# Varying a minibinder against Escherichia coli X polypeptide

Our target was X polypeptide from Escherichia coli.

Target sequence: MKKWMLAICLMFINEICHATDCFDLAGRDYKIDPDLLRAISWKESRYRVNAIGINPVTGYGSGLMQVDSQHFNELARYGIKPEHLTTDPCMNIYTGAYYLAIAFKKWGVSWEAVGAYNAGFRKTERQNQRRLAYASDVYRIYTGIKSSKGIRIPATKKSLPEINSVQNN

Starting binder: MDLFDALDRFQFQRFLIRYAIRKAKSKEELRAVRKKKERTFGEFEKLFREFSKESKEGREGLRFFLESAKRVEEELVAKMNQ

Computed backbone of the complex, before any changes:
Amino acid sequence: MKKWMLAICLMFINEICHATDCFDLAGRDYKIDPDLLRAISWKESRYRVNAIGINPVTGYGSGLMQVDSQHFNELARYGIKPEHLTTDPCMNIYTGAYYLAIAFKKWGVSWEAVGAYNAGFRKTERQNQRRLAYASDVYRIYTGIKSSKGIRIPATKKSLPEINSVQNN
Amino acid sequence: MDLFDALDRFQFQRFLIRYAIRKAKSKEELRAVRKKKERTFGEFEKLFREFSKESKEGREGLRFFLESAKRVEEELVAKMNQ
């Protein structure tokens, strides 16, 4: 095989693999199941890179993970412009994973913390119900992703399988 | 800031630096990325050295930081030599 033909094939294969690796990259770095990140992205945007979700109280969510506009001052100090969050899928996914990791630090690795990604940390009955509803939706999507791969979710696994209940509030 | 908050923030900044290395189009841009890396990682190094005095987990955190910073510098040097 000619050297340049092999290089072209490897570049094509790598490009295909990299299109799906952003969830795996972020999941590895933050020790979050990448399929949880995929489930959140489906719930938040249906995998639409340019999605804008209006929130009349807090502003809006941007892109695949619906990164909330409340974070934009911090992200600007890191050199991240809001437009990057709707044009760069890997930047968006990694940013969402960063904020999910913060939720896990704050409330433990739990479905309640997954709910806090969307509904925040306020301990009111309304916010508790919003967190529970969000986490239930994400759990359904997450189990659907695992099922499509032929993977069962045992209750005793140490990561998200360790999250056995979404109604503990 | 505790150790795990520092690790999360460092990994985010490391990702941003590595992303900027990949996107750089000139040696001037790479020098700017190196300057940002040195400032940012310098702050994290101080933090992880303090944690390393407090616990075994802190020492593991410092080791992780030092190995990560070395790999990022290698990526930057490799890109500059292209």
């Amino acid at each position: 095989m000619k050297k340049w033909m092999l290089a072209i094939c490897l570049m094509f294969i790598n490009e295909i693999c990299h299109a799906t690796d952003c969830f795996d990259l972020a999941g590895r770095d933050y020790k979050i199941d990448p399929d949880l990140l995929r489930a959140i992205s489906w719930k938040e945007s249906r995998y639409r890179v340019n999605a804008i979700g209006i929130n009349p109280v807090t502003g809006y969510g941007s892109g695949l993970m619906q990164v909330d506009s409340q974070h934009f001052n911090e992200l600007a100090r890191y050199g991240i412009k809001p437009e990057h969050l709707t044009t760069d899928p890997c930047m968006n996914i990694y940013t969402g994973a960063y904020y999910l990791a913060i939720a896990f630090k704050k409330w433990g690795v739990s479905w309640e913390a997954v709910g806090a990604y969307n509904a925040g940390f306020r301990k009111t009955e309304r916010q508790n119900q919003r967190r529970l509803a969000y986490a239930s939706d994400v759990y359904r999507i997450y189990t659907g992703i695992k099922s499509s791969k032929g993977i069962r979710i045992p209750a005793t696994k140490k990561s998200l399988p360790e999250i056995n209940s979404v109604q503990n509030n | 800031m505790d150790l795990f908050d520092a690790l999360d923030r460092f990994q985010f900044q490391r990702f941003l630096i590595r992303y900027a290395i990949r996107k750089a189009k000139s040696k001037e841009e790479l020098r700017a990325v190196r300057k940002k890396k040195e400032r940012t990682f310098g702050e994290f190094e101080k933090l992880f050295r303090e944690f390393s005095k407090e616990s075994k987990e802190g020492r593991e955190g410092l080791r992780f930081f030092l190995e990560s910073a070395k790999r990022v510098e290698e990526e930057l040097v490799a890109k500059m030599n292209q």

None of these binders was made or tested, so every structure and outcome here is computed rather than measured.

## 1. Q11L+Y19S+N81L

Per the model, binding after Q11L+Y19S+N81L fell far below that of the start, our first working design. The binder's Gln11 had hydrogen-bonded to the backbone of target Asp29, and its Tyr19 to target Asp88, while its Asn81 had no lasting contact. Losing those bonds may have mattered, but the variant could not be placed reliably.

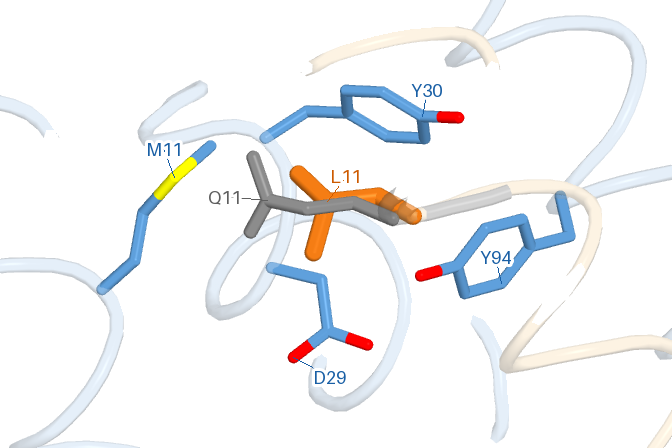
Q11L near target Asp29, Tyr30 and Tyr94, with the old side chain gray, the new one orange and target residues blue. Here and below, any dashes link polar atoms that lie close in one sampled model; only those that persist from model to model count as bonds in the text.

## 2. F4Q+F12V

F4Q+F12V produced far looser predicted binding, with no trustworthy pose. On the binder's first helix, Phe4 had rested against target Lys105, and Phe12 among target Leu75, Tyr78, Ile80, Tyr94, Thr95 and Tyr98. Valine was perhaps too short for that largely hydrophobic pocket, though F4Q could also have contributed.

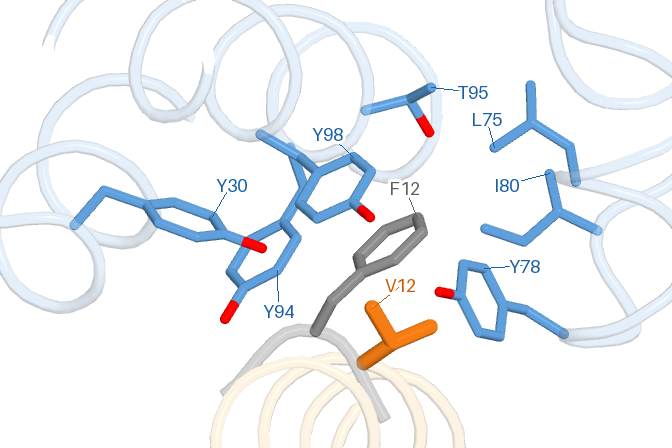
F12V among target Tyr78, Ile80, Tyr94 and Tyr98.

## 3. Q11R+Y19R

Following Q11R+Y19R, the complex showed greatly improved binding in the model, and this became the working design. Binder Arg19 replaced tyrosine's hydrogen bond to target Asp88 with a salt bridge, still lying against target Met91. Binder Arg11 kept the bond to target Asp29 but approached the target's positive Lys31. The new charge pair seemed the likelier benefit, although neither mutation was tried alone.

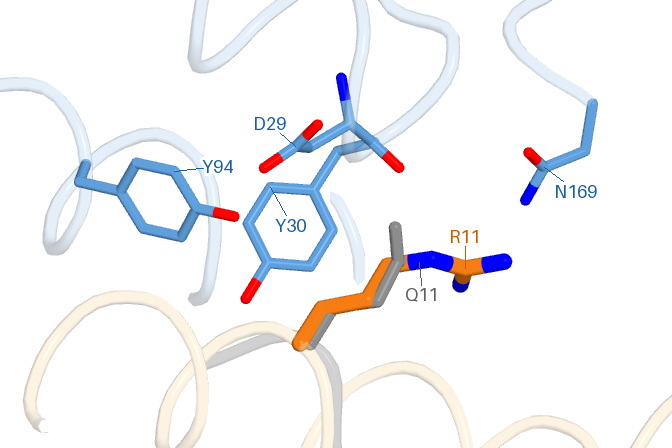
Q11R beside target Asp29, Tyr30 and Tyr94.

## 4. Q13L+F15V

Q13L+F15V left predicted affinity about where it was, and we kept the working design. Binder Val15 retained phenylalanine's contacts with target Met91 and Tyr94 but lost Leu25 and Cys90, while binder position 13 gave up a marginal contact with target Tyr78. The binder also shifted, which may have offset the lost packing.

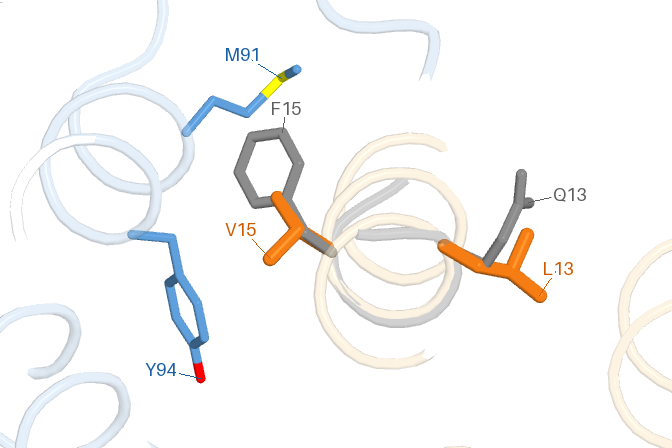
F15V and Q13L, with target Met91 and Tyr94.

## 5. D8L+Q13K

Applied to the working design, D8L+Q13K was predicted to be roughly neutral and was set aside. Binder Leu8 reached beyond aspartate's partner, target Tyr30, to Tyr98, Ala101 and Ile102, and binder Lys13 settled against target Tyr78. Meanwhile, binder Arg11, Phe12 and Phe15 each lost some packing, possibly cancelling the gain.

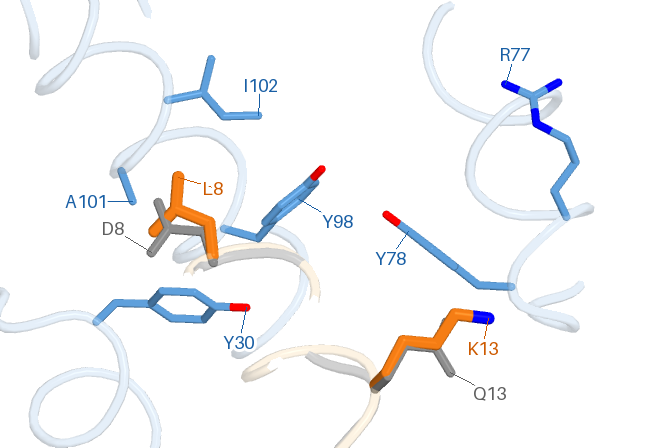
D8L and Q13K near target Tyr30, Tyr78, Tyr98 and Ile102.

## 6. D8I+R11L

The D8I+R11L variant was predicted to bind far more strongly than the working design, and replaced it. Binder Ile8 kept aspartate's contacts with target Tyr30 and added Tyr98, Ala101 and Lys105. Binder Leu11 lay against target Asp29 and Tyr30 and made a backbone hydrogen bond to Tyr94. Arginine's bond to target Asp29 went, but so did its positive charge near target Lys31. Together, these nonpolar side chains probably suited the tyrosine-rich surface better than charged ones.

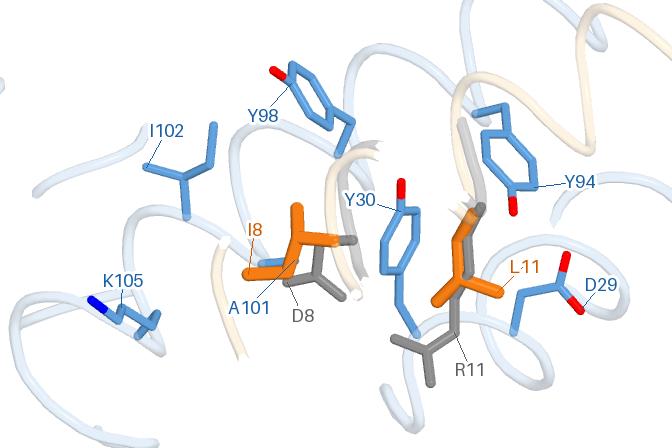
D8I and R11L among target Asp29, Tyr30, Tyr94 and Tyr98.

## 7. F4W+R14H

Modelled binding after F4W+R14H moved neither clearly up nor down, so the working design stood. Binder Trp4 leaned on target Lys105 as phenylalanine had. Binder His14 lost arginine's salt bridge to target Asp29, while binder Arg9 gained a hydrogen bond to target Tyr98. Either the bridge mattered little or its loss was compensated.

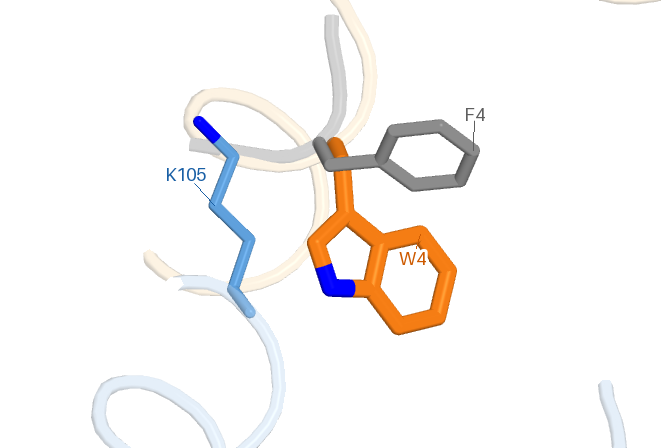
F4W beside target Lys105.

## 8. I8F+L11Q+M80F

Compared with the working design, I8F+L11Q+M80F produced far looser computed binding. Yet binder Phe8 added target Ile102 and Val166 to its neighbours, and binder Gln11 regained the bond to the backbone of target Asp29. Binder position 80 made no lasting contact before or after. Binder Leu16 did lose target Tyr78, but the contacts hardly explained so large a drop.

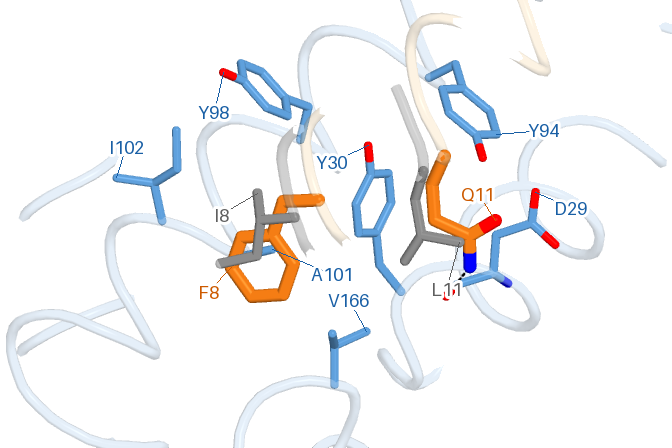
I8F and L11Q near target Asp29, Tyr30, Tyr98 and Val166.

## 9. D5F+L11Q+A32K

Following D5F+L11Q+A32K, the modelled complex showed impaired binding. Binder Phe5 touched target Ile102 and Lys105 but gave up aspartate's salt bridge to that lysine. Binder Gln11 again bonded to target Asp29, and binder position 32 stayed off the interface. The lost bridge, or the cost of burying a polar glutamine, may have been responsible.

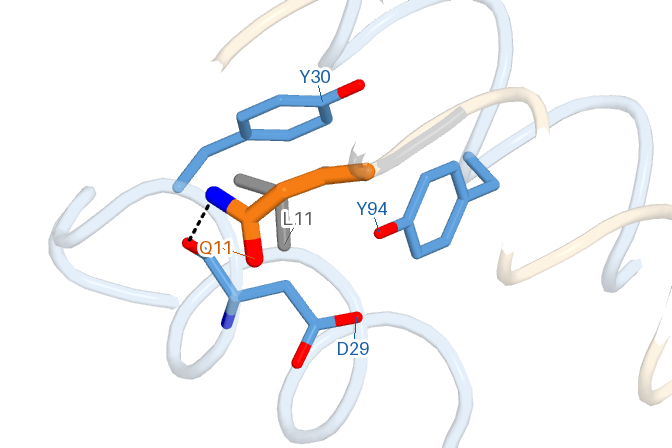
L11Q beside target Asp29, Tyr30 and Tyr94.

## 10. I8D+R19Y

I8D+R19Y, which restored two starting residues, sharply weakened predicted affinity. Binder Asp8 lost isoleucine's packing against target Tyr98 and Ala101. It formed a salt bridge with target Lys105, but binder Asp2 and Asp5 lost theirs. Binder Tyr19 offered target Asp88 a hydrogen bond in place of a charge pair. Either mutation could have contributed.

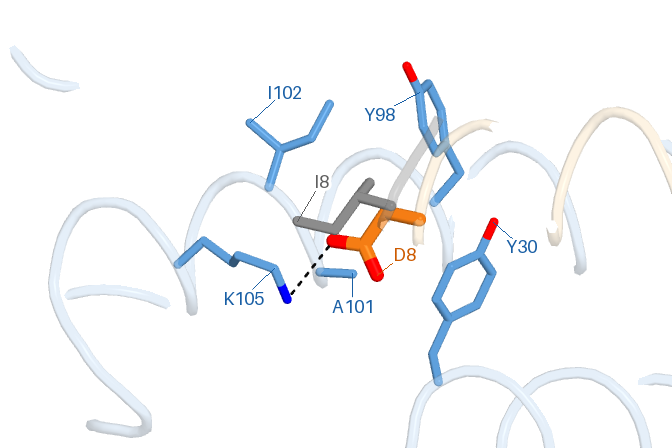
I8D among target Tyr30, Tyr98, Ala101 and Lys105.

## 11. I8F+R19Y

Applied to the same working design, I8F+R19Y was predicted to be detrimental. Binder Phe8 kept isoleucine's partners and added target Gln167, while binder Tyr19 again gave up the salt bridge to target Asp88. As in the earlier Phe8 variant, binder Leu16 lost target Tyr78, suggesting that the bulky ring altered how the helix sat.

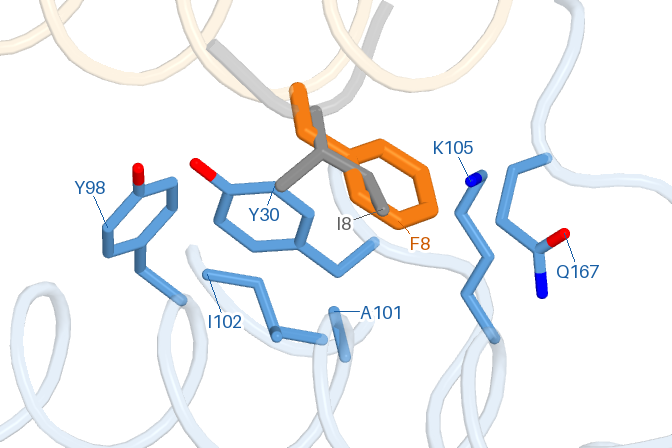
I8F near target Tyr30, Tyr98, Lys105 and Gln167.

## 12. I8V+L11W+R19K

The I8V+L11W+R19K variant was expected to bind far less strongly than the working design. It shortened binder Ile8 and enlarged binder Leu11, both neighbours of target Tyr30, and changed the positive group that had paired with target Asp88. No dependable pose emerged, so the cause remained open.

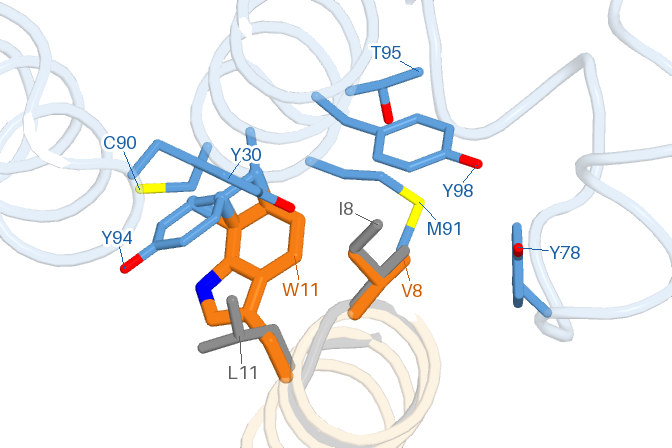
I8V and L11W, with target Tyr30, Met91, Tyr94 and Tyr98.

## 13. F4I+R9D+F12L

Per the model, binding after F4I+R9D+F12L moved slightly upward, and we carried all three mutations forward. Binder Ile4 stayed against target Lys105. Binder Asp9 hydrogen-bonded to target Tyr98, which arginine had only grazed. Binder Leu12 lost target Leu75 and Thr95 but held Tyr78, Ile80, Tyr94 and Tyr98, so that pocket apparently did not require a ring. The small gain could not be assigned to any one mutation.

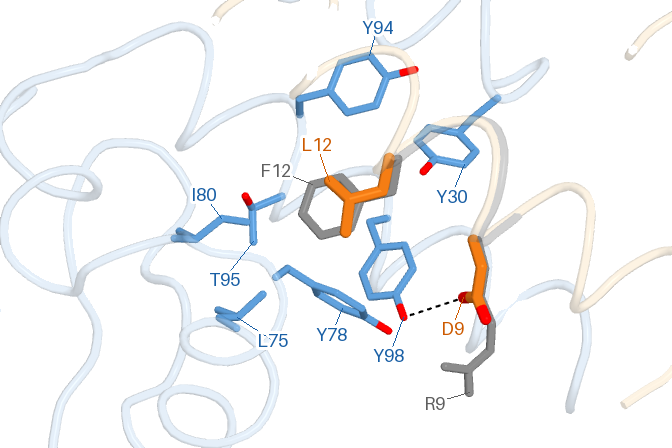
F12L and R9D among target Tyr78, Ile80, Tyr94 and Tyr98.

## 14. Q13F+R19V

Q13F+R19V produced about equivalent predicted binding and was not kept. Binder Phe13 lay against target Tyr78, which glutamine had only brushed. Binder Val19 lost the salt bridge to target Asp88 and scarcely reached Met91. However, binder Lys23 took over the bridge and binder Leu16 met target Met91, plausibly making up the difference.

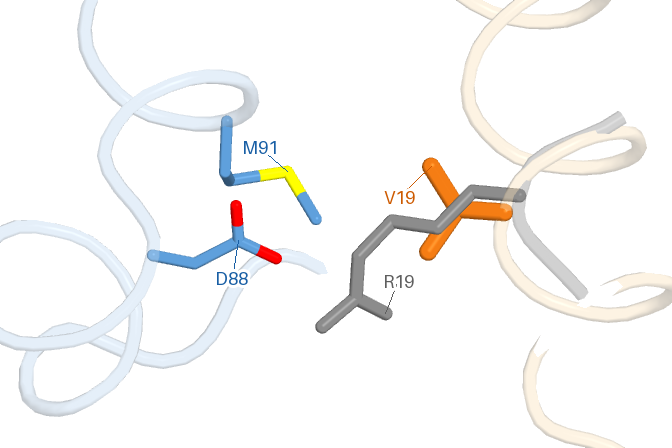
R19V beside target Asp88 and Met91.

## What the predictions favored

The best design was variant 13, predicted to bind far better than the start and differing from it by F4I+D8I+R9D+Q11L+F12L+Y19R.

Final binder: MDLIDALIDFLLQRFLIRRAIRKAKSKEELRAVRKKKERTFGEFEKLFREFSKESKEGREGLRFFLESAKRVEEELVAKMNQ

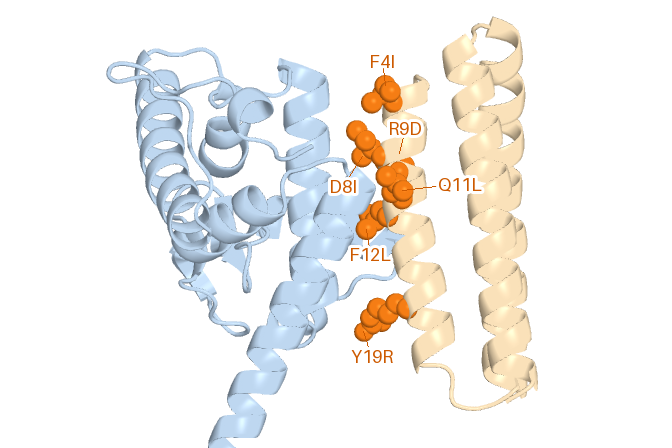
The final complex, with the target pale blue, the binder pale orange and side chains that differ from the start as orange spheres.

The predictions favored a first helix presenting a nonpolar face to target Tyr30, Tyr78, Tyr94 and Tyr98. On the binder, that meant medium-sized aliphatic side chains, Ile8, Leu11 and Leu12, supported by Phe15 and Leu16. Position 4 accepted several hydrophobic residues, and variants changing positions 13 to 15 fared about the same.

Around that face, they favored complementary polar groups: binder Asp2 and Asp5 for target Lys105, binder Asp9 for target Tyr98, and a positive residue such as binder Arg19 for target Asp88.

They disfavored binders with aspartate or phenylalanine at position 8, glutamine or tryptophan at 11, or valine at 12, though each of these was judged alongside other mutations. Above all, extra contacts alone did not ensure tighter predicted binding.